# Nanobody substitutions against the negative modulator of initiation of replication

The target is the negative modulator of initiation of replication from Gammaproteobacteria.

Target sequence: MIRKQSDEVMQKTITKLESLLNSEEFKQENKAVVRFLNILTILYRTNPEGFALATESLQGRTRVYFARDEGTLLMAGNHTKPKQIPDTPYWVITNTNSGRKMLMLEGAMQSMHLPEELIEQVRSYFTAN

Starting nanobody, numbered sequentially along the chain: EVQLVESGGGLVQPGGSLRLSCAASGRSISRYTMAWFRQAPGQEREFVAGIIWLVDDILYADSVRGRFTNSRDNSKNTLYLQMNSLRAEDTAVYYCAANRNLVTGNIDDPESYSYWGQGTLVTVSS

Co-folded model of the target and the binder:
């Protein structure tokens, strides 16, 4: 049994993310960093608590991918290229290739309990490095 | 490309109301993040209210929350700002702005926006 509020939040995320992924604007976007940031914005805006937990589960022992400020990411490594995730309090490193960006997205989406079919749809935009 | 034209500004007494319109042409606004900014003489342009395209979240500056209502009518391709309980400090030129379809910057940052209207003057004085 899933609580009504949890089901509504998950369904909102699914609906908004599918709308993005199926849009002509997204299909035509060639920059992986733009695709990456727009997906992250939806994940946060539709489920801030789930996103916060997901970012904590993705942090490695010595590598910081997400932070609540730019400075933390600037100090976490060389040339991390932090960018603020638009309309969220989070920053993310962007010096990663498309495969690493997909691994970060996959981990966040799995932590947020999003369906594998949706994760596969996202993966299709980040293949072929 | 989209063209934006604001209207509805004017002179009003404190406590009064105005409704601003931002008529868009060229493309549907349903696919744009859209916002209202305002600029008083001698001051920098400040965020008032906006609608994030993909999640339809409406965000307000703290100074206007509870008094202003931002909305859009996709059938008329028009963004509205209903301004109630107006105060002297709301006096400014009000601008409508639109960002390209995918989000690349924050809604409250004027540098996020590629398309701007020419503005409409709102004066609140007793």
């Amino acid at each position: 049994m899933i609580r009504k509020q949890s089901d509504e939040v998950m369904q909102k995320t699914i609906t908004k993310l599918e709308s993005l992924l199926n849009s002509e604007e997204f299909k035509q976007e060639n920059k992986a960093v733009v695709r990456f940031l727009n997906i992250l914005t939806i994940l946060y805006r539709t489920n801030p608590e789930g996103f916060a937990l997901a970012t904590e589960s993705l942090q490695g022992r010595t590598r910081v991918y997400f932070a609540r400020d730019e400075g933390t990411l600037l100090m976490a490594g060389n040339h991390t290229k932090p960018k603020q995730i638009p309309d969220t309090p989070y920053w993310v490193i962007t010096n990663t290739n498309s495969g690493r960006k997909m691994l970060m997205l996959e981990g966040a989406m799995q932590s947020m309990h999003l369906p594998e079919e949706l994760i596969e749809q996202v993966r299709s935009y980040f293949t072929a490095n | 490309e989209v063209q934006l034209v604001e209207s509805g500004g004017g002179l009003v007494q404190p406590g009064g109301s105005l409704r601003l319109s931002c008529a868009a042409s060229g493309r549907s606004i349903s696919r744009y993040t859209m916002a209202w900014f305002r600029q008083a003489p001698g001051q920098e342009r400040e965020f008032v209210a906006g609608i994030i395209w993909l999640v339809d979240d409406i965000l307000y500056a703290d100074s206007v929350r509870g008094r202003f209502t931002n909305s859009r009518d996709n059938s008329k391709n028009t963004l509205y700002l209903q301004m109630n309980s107006l105060r002297a400090e709301d006096t400014a030129v009000y601008y409508c702005a639109a960002n390209r379809n995918l989000v690349t910057g924050n809604i409250d940052d004027p540098e996020s926006y590629s398309y701007w209207g020419q503005g409409t003057l709102v004066t609140v004085s007793s």

Every structure and effect described here is a computational prediction rather than a measurement.

## Around the target's Glu25 and Asp87

Candidate 1 changes asparagine 101 to arginine and isoleucine 107 to methionine, and predicted binding is worse than for the parent, the best design so far. In CDR3, Asn101 rests against the target's Glu25, whereas arginine finds no stable partner despite its complementary charge. Met107 keeps the backbone hydrogen bond to the target's Asp87 but loses isoleucine's packing there.

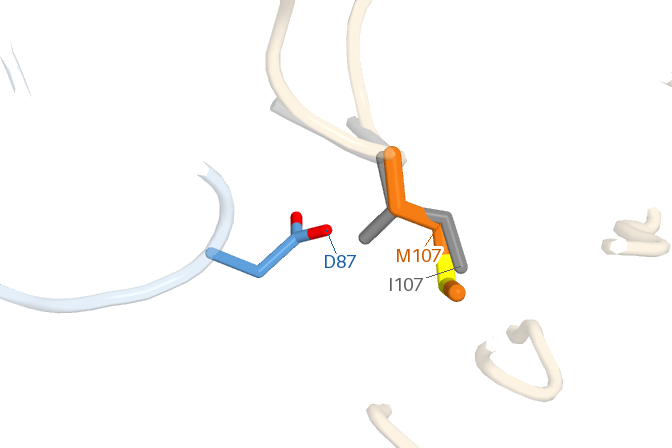
Isoleucine 107 to methionine beside Asp87, with the old side chain gray, the new one orange and target residues blue. In every panel, a dashed line is a polar contact in that particular model; only those that persist from model to model count as bonds in the text.

Candidate 2 changes isoleucine 52 to aspartate, arginine 100 to isoleucine and isoleucine 107 to aspartate. Its predicted binding strength is far below the parent's, with no reliable docking. Both original isoleucines lie against the target's Asp87, so charge repulsion is a plausible cause.

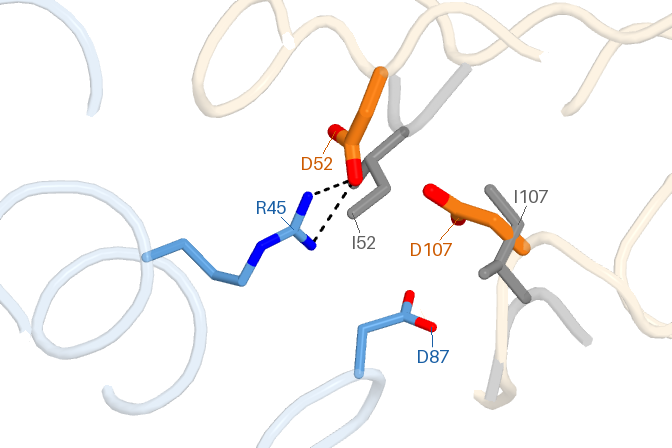
Isoleucines 52 and 107 to aspartate, with the target's Arg45 and Asp87.

With aspartate 56 to methionine and leucine 102 to phenylalanine, candidate 3 is predicted to hold the target much more loosely than the parent does. Met56 forfeits a salt bridge to the target's Lys16. Phe102 keeps leucine's contacts and adds the target's Leu20, but the binder's Leu54 and Val55 leave the target's Ile42, perhaps displaced by the larger ring.

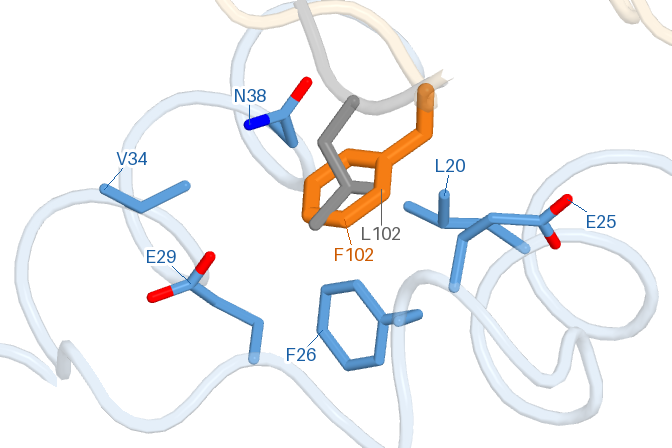
Leucine 102 to phenylalanine among the target's Leu20, Glu25, Phe26, Glu29, Val34 and Asn38.

## The CDR3 stretch from Thr104 to Ile107

Candidate 4 changes glycine 105 to histidine and asparagine 106 to phenylalanine; computed affinity falls sharply, and the binder's placement becomes uncertain. Asn106 hydrogen-bonds to the target's Gln84 and Asp87 backbone, which a phenyl ring cannot do. Histidine also adds bulk where glycine grazes the target's Pro86.

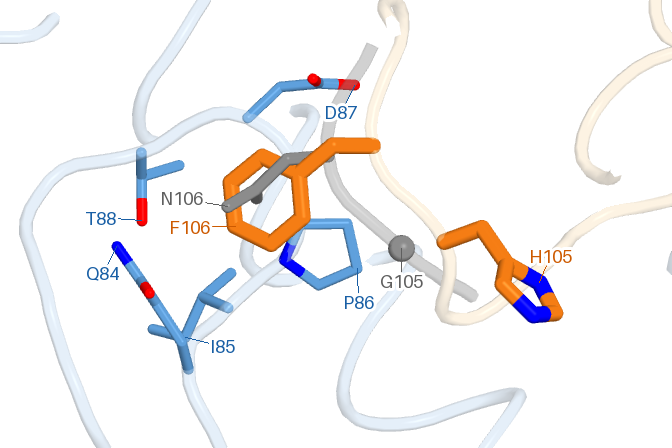
Glycine 105 to histidine and asparagine 106 to phenylalanine along the target's Gln84 to Thr88.

Candidate 5 combines leucine 54 to glycine, threonine 104 to valine and isoleucine 107 to methionine. In silico it looks like a major downgrade, without a dependable pose. Removing CDR2's Leu54 side chain, which covers the target's hydrophobic Leu20 and Ile42, seems the likeliest cause, though it is not isolated.

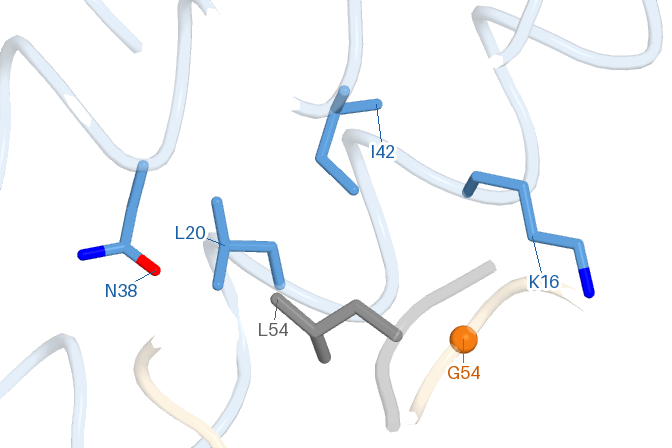
Leucine 54 to glycine near the target's Leu20 and Ile42.

With valine 55 to leucine, threonine 104 to phenylalanine and asparagine 106 to aspartate, candidate 6 is a much weaker predicted binder than the parent. No trustworthy complex forms. Leucine may crowd valine's spot against the target's Ile42 and Arg45, while Asp106 trades a hydrogen-bond donor for negative charge near the target's Asp87.

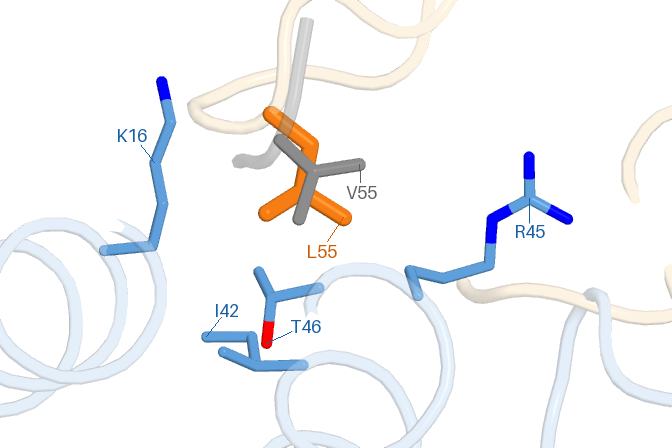
Valine 55 to leucine, overlaid on the parent's pose near the target's Ile42 and Arg45.

Under glycine 105 to alanine and asparagine 106 to histidine, candidate 7's predicted binding is far worse, again with uncertain docking. Even these milder substitutions are not tolerated together, suggesting that the loop needs glycine's flexibility, asparagine's hydrogen-bond geometry, or both.

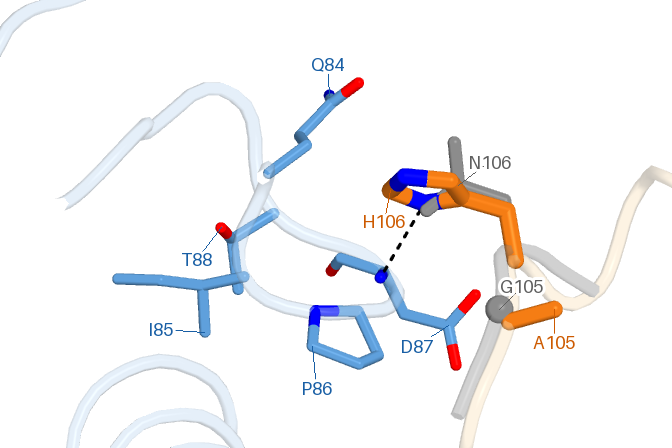
Glycine 105 to alanine and asparagine 106 to histidine along the target's Gln84 to Thr88.

## CDR1, CDR2 and the target's helices

Candidate 8 changes isoleucine 52 to arginine, leucine 54 to phenylalanine and asparagine 101 to leucine. Predicted binding strength is about level with the parent's. Arg52 turns packing against the target's Asp87 into a salt bridge. Phe54 shifts from the target's Leu20 toward Thr41 and Arg45, and Leu101 moves onto that Leu20. Losses, including the bridge from the binder's Asp56 to the target's Lys16, may offset the gains.

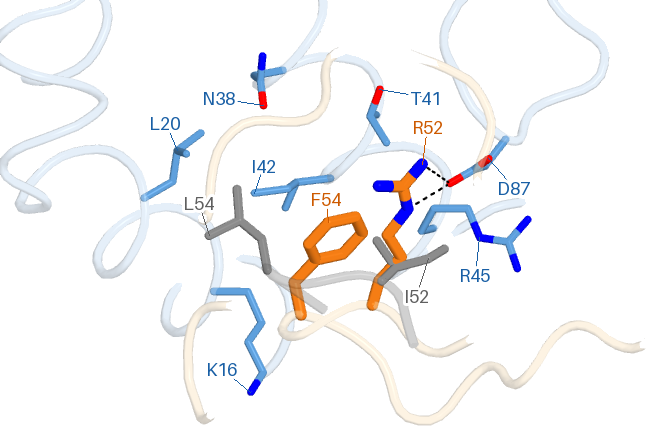
Isoleucine 52 to arginine and leucine 54 to phenylalanine, with the target's Leu20, Thr41, Ile42, Arg45 and Asp87.

After arginine 31 to threonine and leucine 59 to proline, candidate 9 is expected to grip far more loosely than the parent, and its pose is unresolved. Threonine cannot reproduce CDR1's salt bridge to the target's Glu25. Leu59 only brushes the target's Arg45, but proline could distort the strand flanking CDR2.

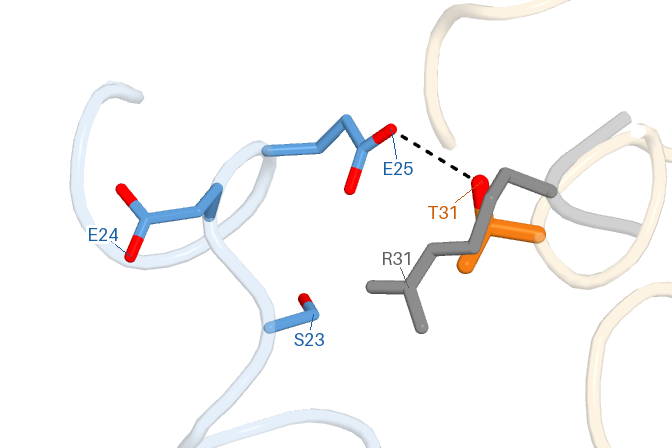
Arginine 31 to threonine near the target's Ser23, Glu24 and Glu25.

Candidate 10 changes valine 55 to tyrosine and leucine 59 to alanine, and modelled affinity decreases. Tyrosine keeps contact with the target's Arg45 but swaps Ile42 for Thr41. The binder's Ile52 and Trp53 also lose packing, suggesting that the ring unseats CDR2.

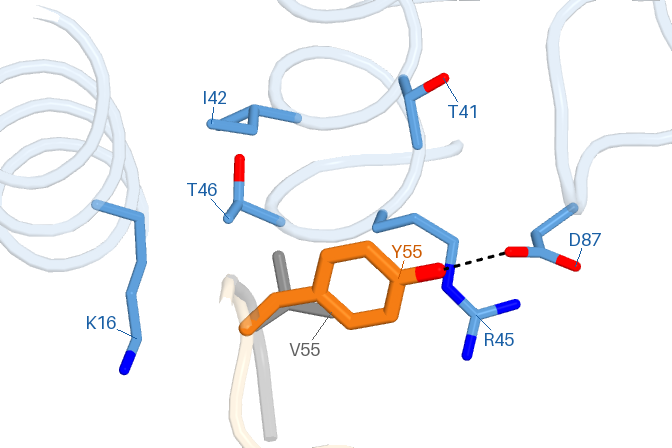
Valine 55 to tyrosine near the target's Thr41, Ile42 and Arg45.

Candidate 11, leucine 59 to aspartate plus isoleucine 107 to leucine, looks like a downgrade in silico. Asp59 gains a salt bridge to the target's Arg45, while Leu107 keeps the backbone bond to the target's Asp87 but loses the packing. An extra charge pair evidently does not guarantee improvement.

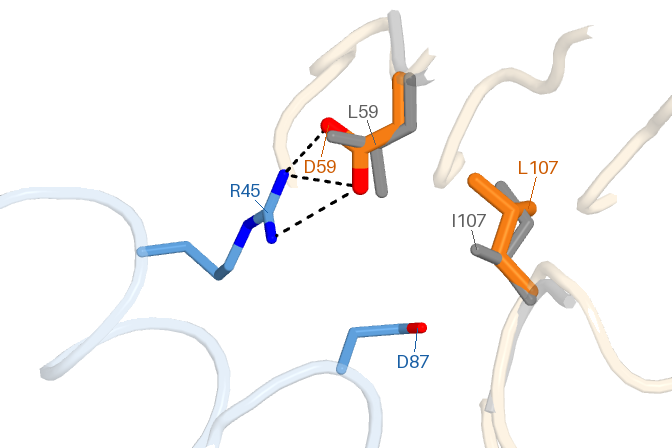
Leucine 59 to aspartate and isoleucine 107 to leucine, with the target's Arg45 and Asp87.

## The CDR3 flanks and the target's Arg45

With asparagine 99 to arginine and isoleucine 107 to methionine, candidate 12 is a stronger predicted binder and becomes the parent. Asn99 has no stable partner, but arginine reaches the target's Asp87 for a salt bridge, and Met107 retains the backbone bond. The binder's Trp53 gains the target's Ser23, while the binder's Arg31 loses its bridge. Since Met107 also appears in weaker candidates, Arg99 is the likelier contributor.

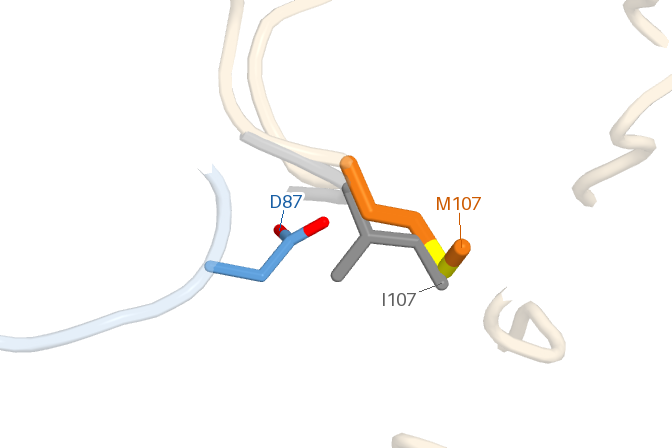
Isoleucine 107 to methionine beside the target's Asp87.

Under aspartate 57 to glutamate, asparagine 101 to arginine and aspartate 109 to arginine, candidate 13's predicted binding is worse. Glu57 preserves the salt bridge to the target's Arg45, and position 109 makes no lasting contact. Arg101 trades the parent's hydrogen bond to the target's Glu25 for packing on Leu20, possibly displacing the binder's Trp53 from the target's Ser23 and Glu25.

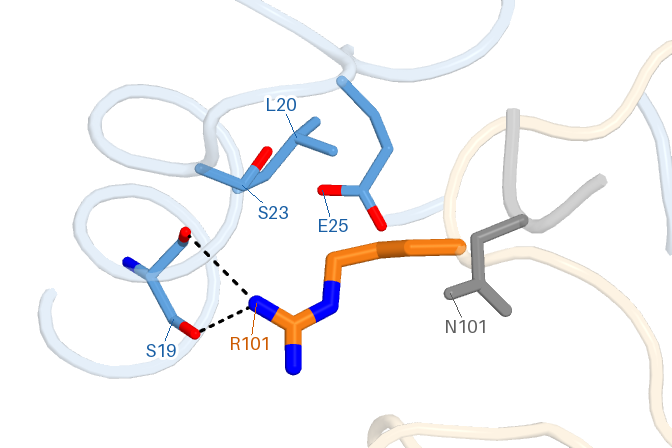
Asparagine 101 to arginine near the target's Leu20, Ser23 and Glu25.

Candidate 14 changes threonine 33 to aspartate and aspartate 57 to glutamate, and predicted binding strength is lower than the parent's. Glu57 still pairs with the target's Arg45. Position 33 has no stable target contact either way, yet the binder's Trp53 leaves the target's Leu20, Ser23 and Glu25, so the new charge may disturb it indirectly.

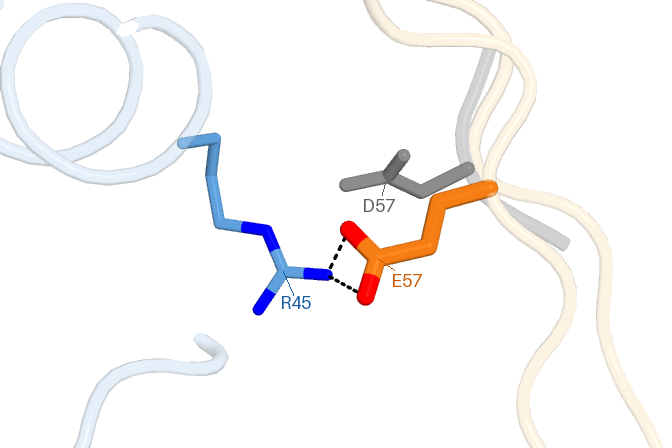
Aspartate 57 to glutamate with the target's Arg45.

After aspartate 57 to glycine, glycine 105 to histidine and asparagine 106 to tyrosine, candidate 15 is predicted to hold on far more loosely, with no credible docking. It removes both the acid that pairs with the target's Arg45 and the amide that bonds to the target's Gln84 and Asp87.

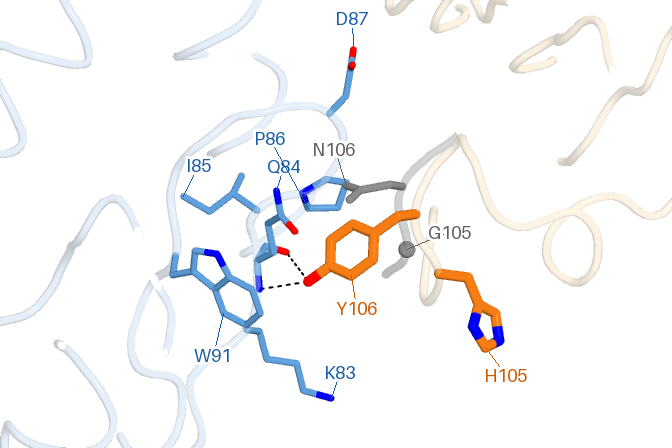
Glycine 105 to histidine and asparagine 106 to tyrosine beside the target's Lys83 to Asp87 and Trp91.

Candidate 16 changes aspartate 57 to glutamate, proline 110 to leucine and serine 114 to aspartate. Computed affinity increases, making this the parent. Glu57 keeps the bridge to the target's Arg45, and the binder's Leu54 gains the target's Asn38 and Thr41. The binder's Val55 regains the target's Ile42, although Arg99 loses its bridge. Positions 110 and 114 have no stable target contacts and Glu57 also occurs in weaker candidates, so the source of the gain is unclear.

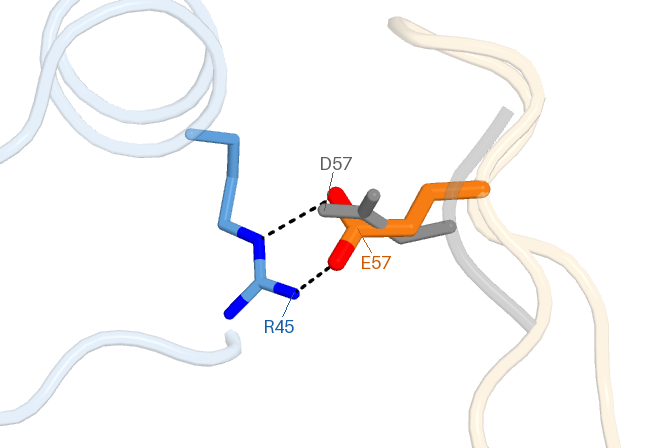
Aspartate 57 to glutamate facing the target's Arg45.

Candidate 17 combines leucine 54 to phenylalanine, valine 55 to alanine and arginine 100 to glycine, and looks like a large downgrade in silico. Phe54 leaves the target's Leu20 and Asn38, Ala55 no longer reaches the target's Ile42, and Gly100 loses the parent's salt bridge to the target's Glu29. Phe54 is tolerated in candidate 8, so the two truncations may matter more.

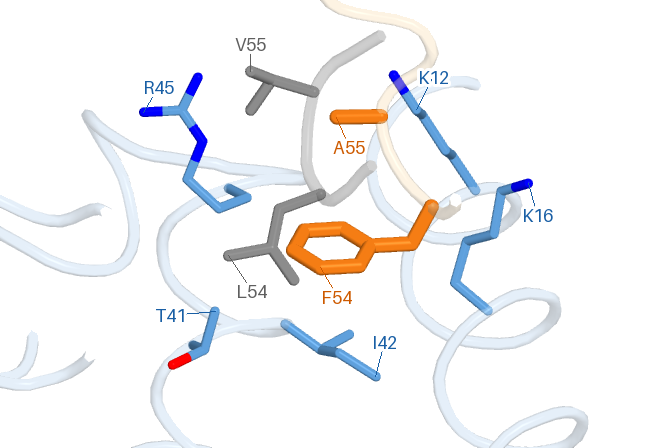
Leucine 54 to phenylalanine and valine 55 to alanine, with the parent overlaid on the new pose near the target's Thr41, Ile42 and Arg45.

## What the target wants

Candidate 16 is the best overall, carrying Glu57, Arg99, Met107, Leu110 and Asp114. It is predicted to bind far better than the starting nanobody, with a confidently modelled interface.

Final sequence: EVQLVESGGGLVQPGGSLRLSCAASGRSISRYTMAWFRQAPGQEREFVAGIIWLVDEILYADSVRGRFTNSRDNSKNTLYLQMNSLRAEDTAVYYCAARRNLVTGNMDDLESYDYWGQGTLVTVSS

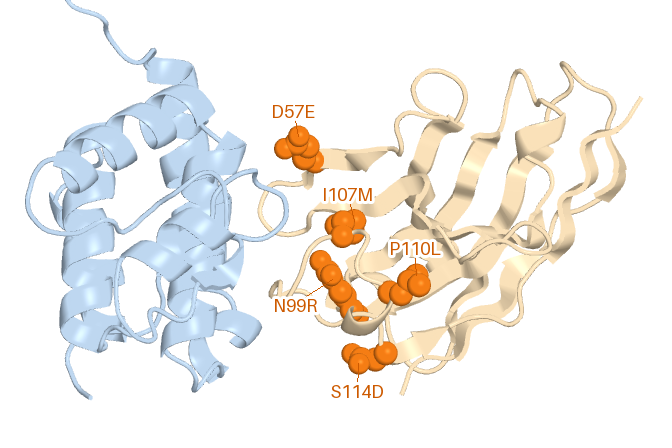
The final complex, with the target pale blue, the binder pale orange and substituted side chains as orange spheres.

On the target's helices, the predictions favor hydrophobic side chains: binder Trp53, Leu54 and Val55 across the target's Leu20 and Ile42, and binder Leu102 against the target's Phe26. They also favor an acid at binder position 57 for the target's Arg45, Arg100 for the target's Glu29, and Asn101 for the target's Glu25.

Along the target's Gln84 to Asp87, they favor keeping the binder's Val103, Gly105 and Asn106, the backbone bond from position 107, and Ile52 packed against that aspartate.

They disfavor acids beside the target's Asp87, arginine at binder position 101, resizing Val55, stripping Leu54 and replacing the Gly105–Asn106 pair. Because substitutions always come in combinations, each single-position preference remains an inference.